# Fitting a nanobody to a YtkA-like domain

How does a binder grip a surface where acids, bases and oily side chains lie close together? Charges need opposite partners, nonpolar groups need cover from water, and a side chain that suits one neighbour may disturb the next. Here that surface belongs to a YtkA-like domain-containing protein from Cellulophaga phage phiST, and the binder is a 113-residue nanobody. Every structure and binding outcome below is a computed prediction, not an assay result.

Target (possibly one domain of the protein): MRKLILILSFLFISVGFDEVQDIQFVTATIYHAEEDQCNQDPSTTAFMYEIDMNDPYSDRIIAVSRDLLQAFPNESRVKIEGTRYDGIYTVRDKMNGRWTNKIDILINSDMAQGKWYKVKITRID

Starting nanobody: DVQLQASGGGSVQAGGSLRLSCVASQNVLSFINMGWYRQVPGSQRERVALIHGADPVYAGSVEGRFTISRDNAKNSIYLQMNNLKPEDSAVYYCRARLNRAYWGQGTQVTVSS

Predicted structure:
Amino acid sequence: MRKLILILSFLFISVGFDEVQDIQFVTATIYHAEEDQCNQDPSTTAFMYEIDMNDPYSDRIIAVSRDLLQAFPNESRVKIEGTRYDGIYTVRDKMNGRWTNKIDILINSDMAQGKWYKVKITRID
Amino acid sequence: DVQLQASGGGSVQAGGSLRLSCVASQNVLSFINMGWYRQVPGSQRERVALIHGADPVYAGSVEGRFTISRDNAKNSIYLQMNNLKPEDSAVYYCRARLNRAYWGQGTQVTVSS
């Protein structure tokens, strides 16, 4: 008696590209200027941008986690898709070093809170 | 220093249309955040619309009725206001946002019922 054993194995081959990605999928949350304030002026971002404290959302600012800064540096313009606050923003801030693969959207304190997964961000400048 | 000149206000009946214009003194429109705010006496200014690059953002009360646009060659933004309502009556201000806010003088919009 001959045994015929067919073993089908799927091999996922990752093809690496030697370039900076303009598109990434991240976790997005929101923040307020007041919440960013351990020993710093609540009107000033980590990259020294002065926030409009009367209407912070109008500045169209995001903070990015530090692992994202190579692809999405300070002053870069970023399209956000997959949140309540979709649109074009400018990177002006960075997050605490404990976070990875995350953005924070600056909103006013009276605006709806939220957290979104697998949010598409695209560098557009 | 950025100087802003707003114009185009006036009086219309409800359901009418107006177009506001704001001219900036410098070619800063391709790199900055501009918008329109409005104020009724005794209240704070409220954001009506802004444009960040080519991305417009509207207050919920005006969405579908108002359109902000940008003409970089003329250093101008516009606010097309359609289907105007009495509650749209206010002084309208344009704003340019650079390292700080720069404001134009207001232009009065009056909508009669």

Residues are numbered sequentially along each chain, without an antibody scheme. The site spans target loop residues Y49 to D52, D55 and R60, helical Y57 to D59, and strand residues R77 and G87 to T90. Both chains have a D55, so watch whose is meant.

A script chooses replacements in the binder. Each variant is compared with the working design, the best so far, which is initially the starting nanobody.

## Design 1: A54->E

What does an acid do at this CDR2 position?

Prediction: Binding is expected to stay about the same, and the replacement is not kept. Neither alanine nor glutamate holds a steady contact with the target, although binder I32 comes to rest against target R77.

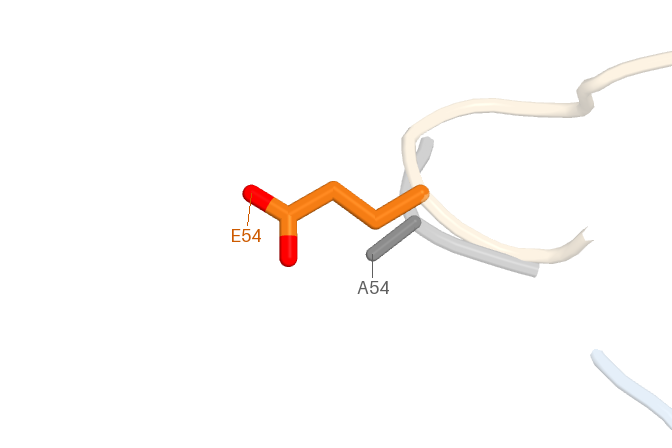
A54->E has no target residue near enough to draw; close-ups show the old side chain in gray, the new in orange and target residues in blue. Dashes in these pictures mark polar contacts in a single prediction; the text goes by what most predictions agree on, which may be fewer bonds.

## Design 2: G53->A

How does CDR2 respond to an added methyl group?

Prediction: This design comes out ahead in the prediction and becomes the working design. Glycine grazes target R77, whereas alanine brushes target I88. Binder I32 again meets R77, but that brought no gain in design 1. Alanine may instead help by restricting a flexible loop.

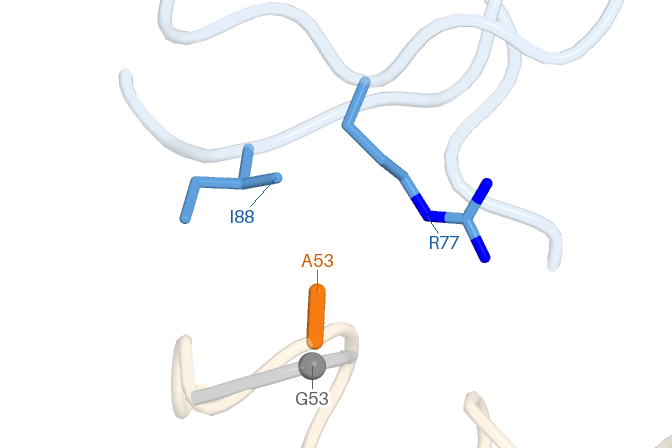
G53->A with target R77 and I88.

## Design 3: D55->N

What if this CDR2 aspartate becomes a neutral amide?

Prediction: Predicted binding is far weaker. The binder's aspartate forms a salt bridge with target R60, lies against G87 and I88, and hydrogen-bonds to the I88 backbone. With asparagine, the binder cannot be placed reliably. The two residues are similar in size, which suggests that charge matters.

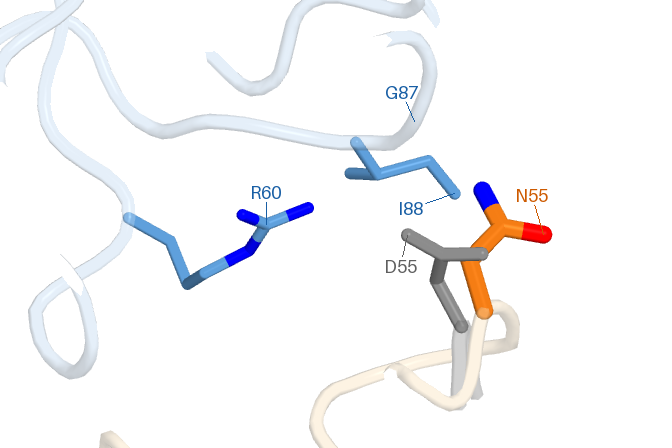
D55->N, laid onto the earlier pose, with target R60, G87 and I88.

## Design 4: D55->E

And what if the same position takes a longer acid?

Prediction: Predicted affinity holds roughly level, so aspartate stays. Glutamate reproduces the salt bridge to target R60, the contacts with G87 and I88, and the backbone hydrogen bond. The site seems to tolerate extra length when the carboxylate remains.

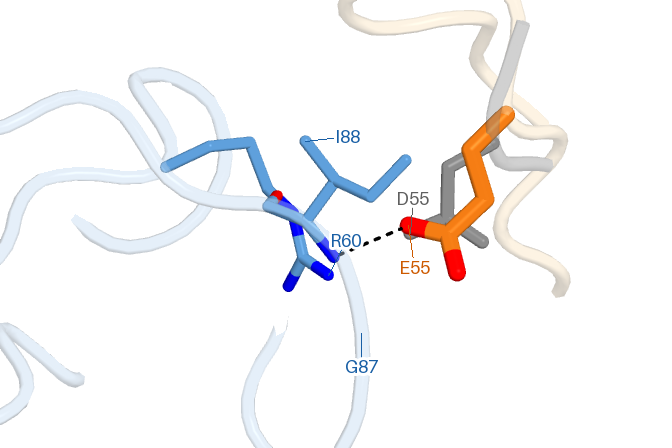
D55->E with target R60, G87 and I88.

## Design 5: H52->E

How does glutamate compare with histidine here in CDR2?

Prediction: Predicted affinity falls sharply. Histidine rests against target R60 and I88 and hydrogen-bonds to T90, while the variant has no dependable placement. An acid near arginine may look attractive, but it probably replaces a useful flat ring with a charge that is costly to bury beside isoleucine.

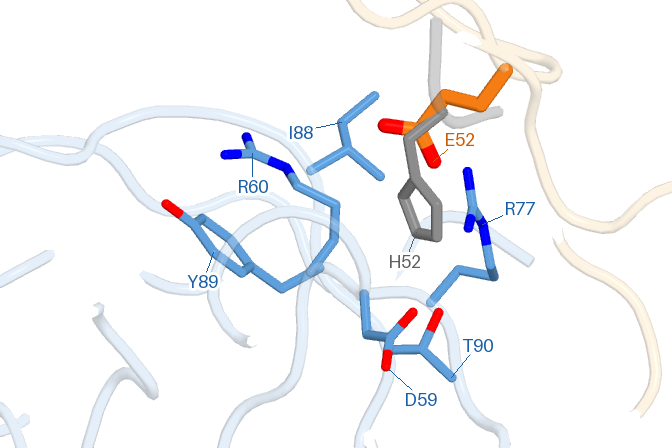
H52->E with target D59, R60, R77 and I88 to T90.

## Design 6: N33->D + V57->P + R97->K

What follows from one replacement in each CDR?

Prediction: The combination comes out far behind in the prediction, with its position on the target uncertain. In the working design, N33 hydrogen-bonds to the target's S58 backbone, and V57 only skims target Y57 and R60. Binder R97 forms a salt bridge with target D59, lies against D52 and hydrogen-bonds to the E50 backbone. A new acid near target D59, a constraining proline or the loss of arginine's broad tip could each be responsible.

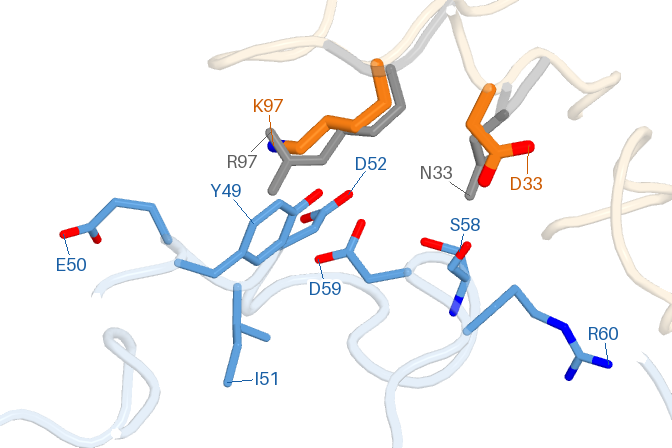
R97->K and N33->D, laid onto the earlier pose, with target Y49 to D52 and S58 to R60.

## Design 7: R95->Y

What happens when this CDR3 arginine becomes aromatic?

Prediction: Predicted binding weakens greatly, and no reliable arrangement emerges. Arginine makes a salt bridge with target D52 and a hydrogen bond with S58. Tyrosine can donate a hydrogen bond but has no positive charge, so this acidic patch probably loses a needed partner.

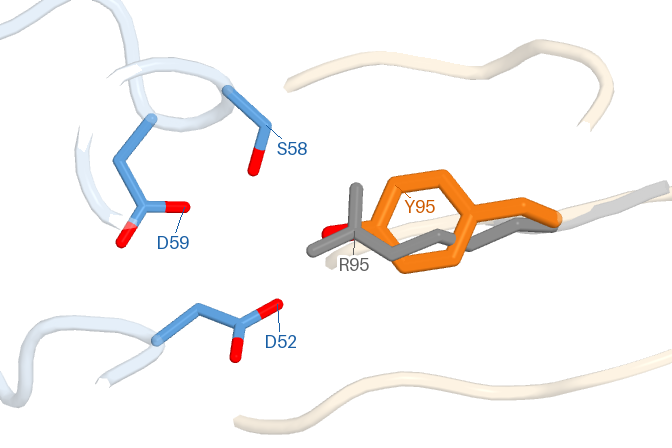
R95->Y, laid onto the earlier pose, with target D52, S58 and D59.

## Design 8: D55->I

How does a nonpolar side chain fare beside target I88?

Prediction: Predicted affinity drops steeply, and the binding geometry is uncertain. Isoleucine could in principle nestle against I88, but its side chain can make neither aspartate's salt bridge to target R60 nor its hydrogen bond to the I88 backbone.

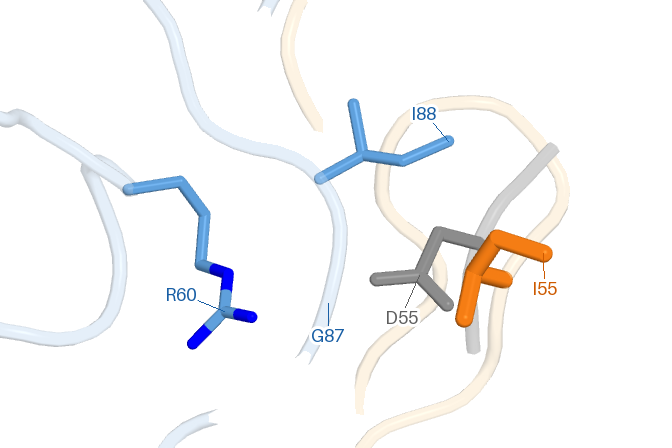
D55->I with target R60, G87 and I88.

## Design 9: N33->H + D55->Y + R97->K

What do two rings and a lysine make of this site?

Prediction: This design finishes far behind in the prediction. H33 keeps the hydrogen bond to the target's S58 backbone, leans on S58 and adds a hydrogen bond to D59. K97 retains the links to target E50 and D59 and hydrogen-bonds to Y49, but leaves D52. Y55 touches target I88 without the backbone hydrogen bond, the G87 contact or the R60 salt bridge.

Elsewhere, binder I32 shifts from target R77 to Y49, Y37 presses against target D55, and H52 reaches target Y89. The new contacts evidently do not compensate. Earlier results make the missing acid at binder position 55 a suspect, though it is not isolated here.

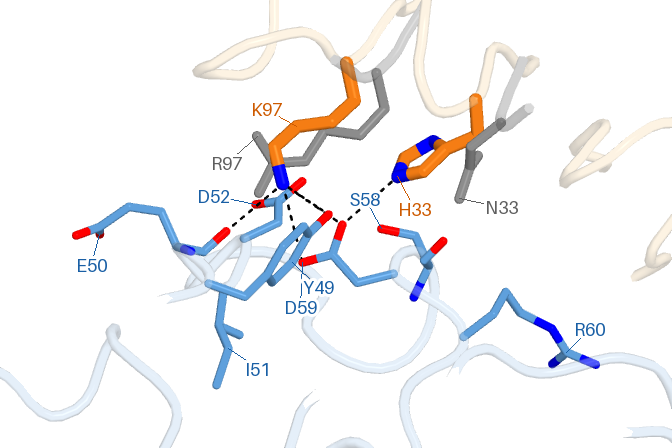
R97->K and N33->H with target Y49 to D52 and S58 to R60.

## Design 10: A54->E

What does this glutamate do with A53 now beside it?

Prediction: Predicted binding is stronger, and the working design now carries G53->A + A54->E. Position 54 still has no steady target contact, while framework Y37 settles against target D55. The contacts do not clearly explain the gain. The contrast with design 1 suggests that the effect depends on the neighbouring residue, perhaps through loop shape.

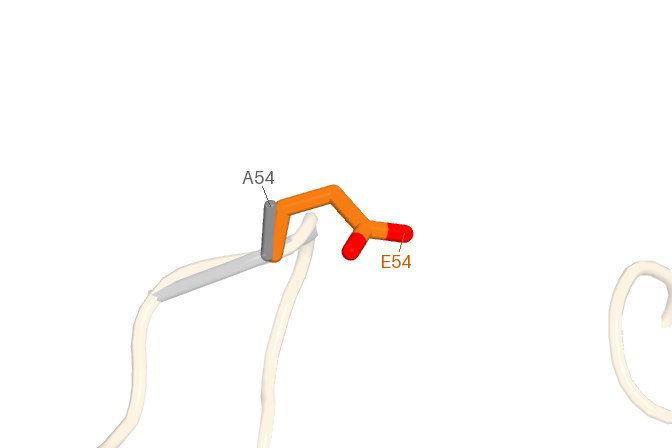
A54->E, with no target residue near enough to draw.

## Design 11: I32->W + L50->Y + R97->N

How do two larger side chains and a smaller one fare together?

Prediction: Predicted affinity falls a long way, and the binder finds no trustworthy position. Beforehand, I32 sits against target R77, L50 covers target S58 and R60, and R97 links to target D59 and the E50 backbone. The rings may crowd the interface, and asparagine cannot form a salt bridge, but these effects cannot be separated.

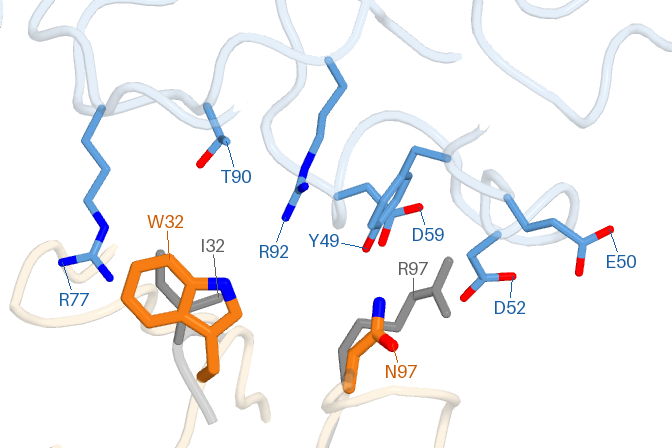
R97->N and I32->W, laid onto the earlier pose, with target Y49, E50, D52, D59, R77, T90 and R92.

## Design 12: D55->I

How does isoleucine behave with E54 next door?

Prediction: Predicted binding is again much weaker. In this working design, binder D55 touches target I88 and hydrogen-bonds to its backbone, but no longer shows the R60 salt bridge. Isoleucine keeps only the touch, suggesting that the hydrogen bond matters in itself. Binder I32 also moves from target R77 to Y49, A53 meets R77, and L50 leaves target R60.

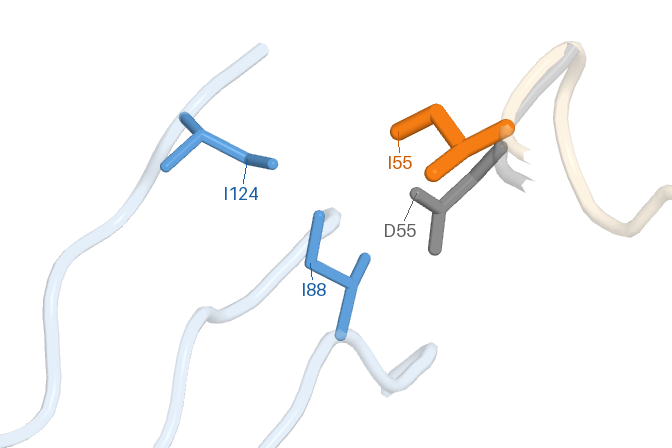
D55->I, with the old binder laid onto the new pose, beside target I88 and I124.

## Design 13: D55->A

What about a much smaller side chain at this position?

Prediction: Alanine comes out far behind in the prediction. It touches target I88 without the backbone hydrogen bond, and binder I32 again trades target R77 for Y49. Bulk alone is therefore unlikely to explain the losses here: what the disfavoured residues share is the lack of a carboxylate.

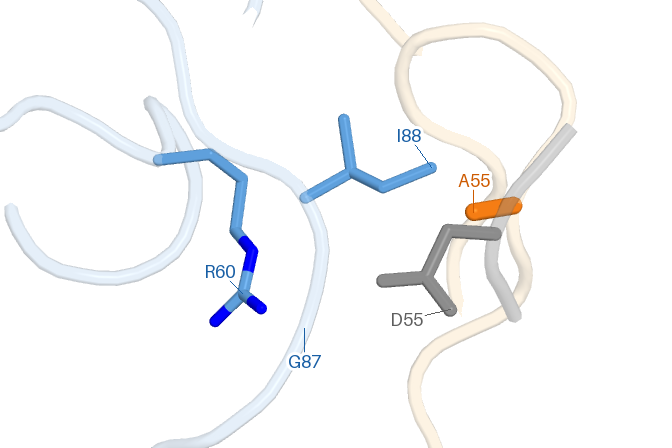
D55->A with target R60, G87 and I88.

## Design 14: R97->Y

What does tyrosine do at this other CDR3 arginine?

Prediction: A large fall in predicted affinity follows, with no reliable placement. Arginine pairs with target D59 while hydrogen-bonding to the E50 backbone. A rigid, neutral ring probably cannot serve both partners.

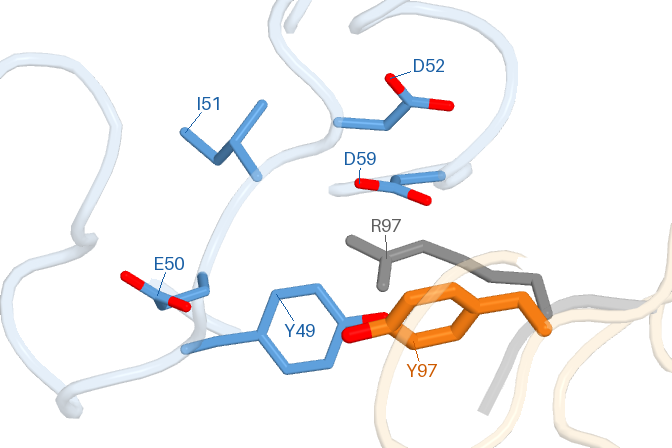
R97->Y, laid onto the earlier pose, with target Y49 to D52 and D59.

## Design 15: L50->Y + R95->W + L98->I

What comes of two aromatics and a leucine isomer?

Prediction: Predicted binding is far weaker, and the arrangement is unresolved. In the working design, L50 lies over target S58 and R60, and L98 uses its backbone to hydrogen-bond to target Y49. R95 forms salt bridges with target D52 and D59 and a hydrogen bond with S58. Losing that positive charge is a plausible cause, as in design 7, though the other replacements may contribute.

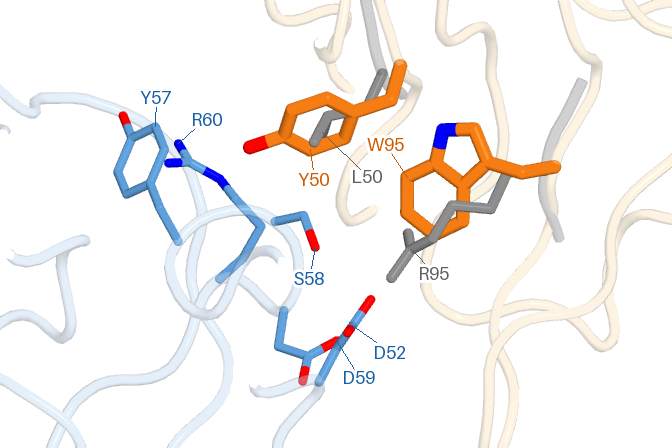
L50->Y and R95->W, laid onto the earlier pose, with target D52 and Y57 to R60.

## Design 16: V28->I + H52->F + A101->I

How does a more hydrophobic residue in each CDR change things?

Prediction: Predicted affinity rises, and all three replacements are kept. F52 preserves histidine's contacts with target R60 and I88 and adds Y89, giving up the hydrogen bond to T90. I101 reaches target D52, where alanine had no steady contact, while position 28 has no lasting target contact before or after. Binder A53 also meets target R77, and L50 leaves R60. Better nonpolar packing is a reasonable explanation, but no single replacement can take the credit.

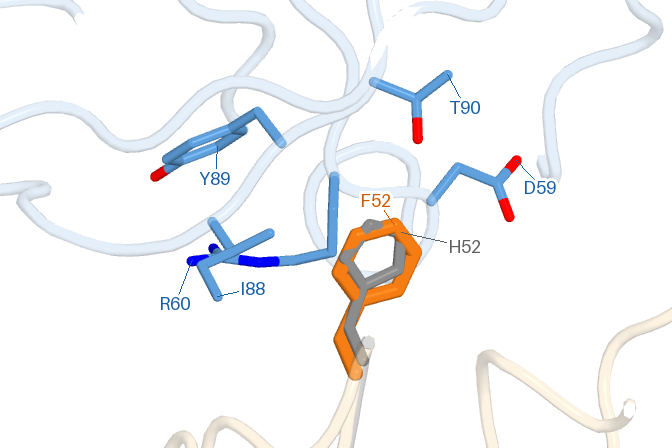
H52->F with target D59, R60 and I88 to T90.

## The resulting nanobody

Design 16 is the best overall, carrying V28->I + H52->F + G53->A + A54->E + A101->I. It comes out far ahead of the starting nanobody in the prediction, and its interface is modelled with confidence.

Final sequence: DVQLQASGGGSVQAGGSLRLSCVASQNILSFINMGWYRQVPGSQRERVALIFAEDPVYAGSVEGRFTISRDNAKNSIYLQMNNLKPEDSAVYYCRARLNRIYWGQGTQVTVSS

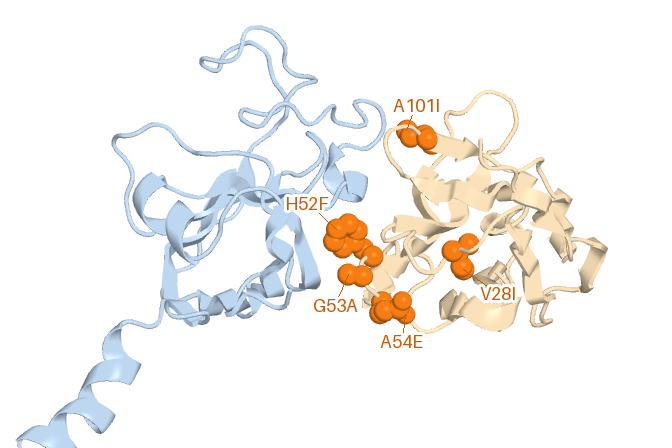
The whole final complex, with the target in pale blue, the binder in pale orange and side chains that differ from the start as orange spheres.

## What this target wants

The predictions favor arginines at binder positions 95 and 97, facing the acidic patch around target D52 and D59. They also favor an acid at binder position 55, where aspartate or glutamate can hydrogen-bond to the target's I88 backbone. At binder position 52, a ring suits target R60, I88 and Y89, with phenylalanine supported as part of a combination.

Around these, binder I32 and A53 meet target R77, N33 and L50 engage target S58, and I101 lies against target D52. Framework Y37 and R47 hold the target's D55 through a hydrogen bond and a salt bridge, though neither was varied. Binder E54 is favored alongside A53 despite lacking a steady contact.

The predictions argue against neutral residues at binder position 55, glutamate at 52 and tyrosine in place of either CDR3 arginine. Lysine at 97 and aromatics at 32 or 50 appear only in losing combinations, so their individual effects remain unknown. Added hydrophobic surface is favored here only in designs that leave the charged and hydrogen-bonding anchors at 55, 95 and 97 intact.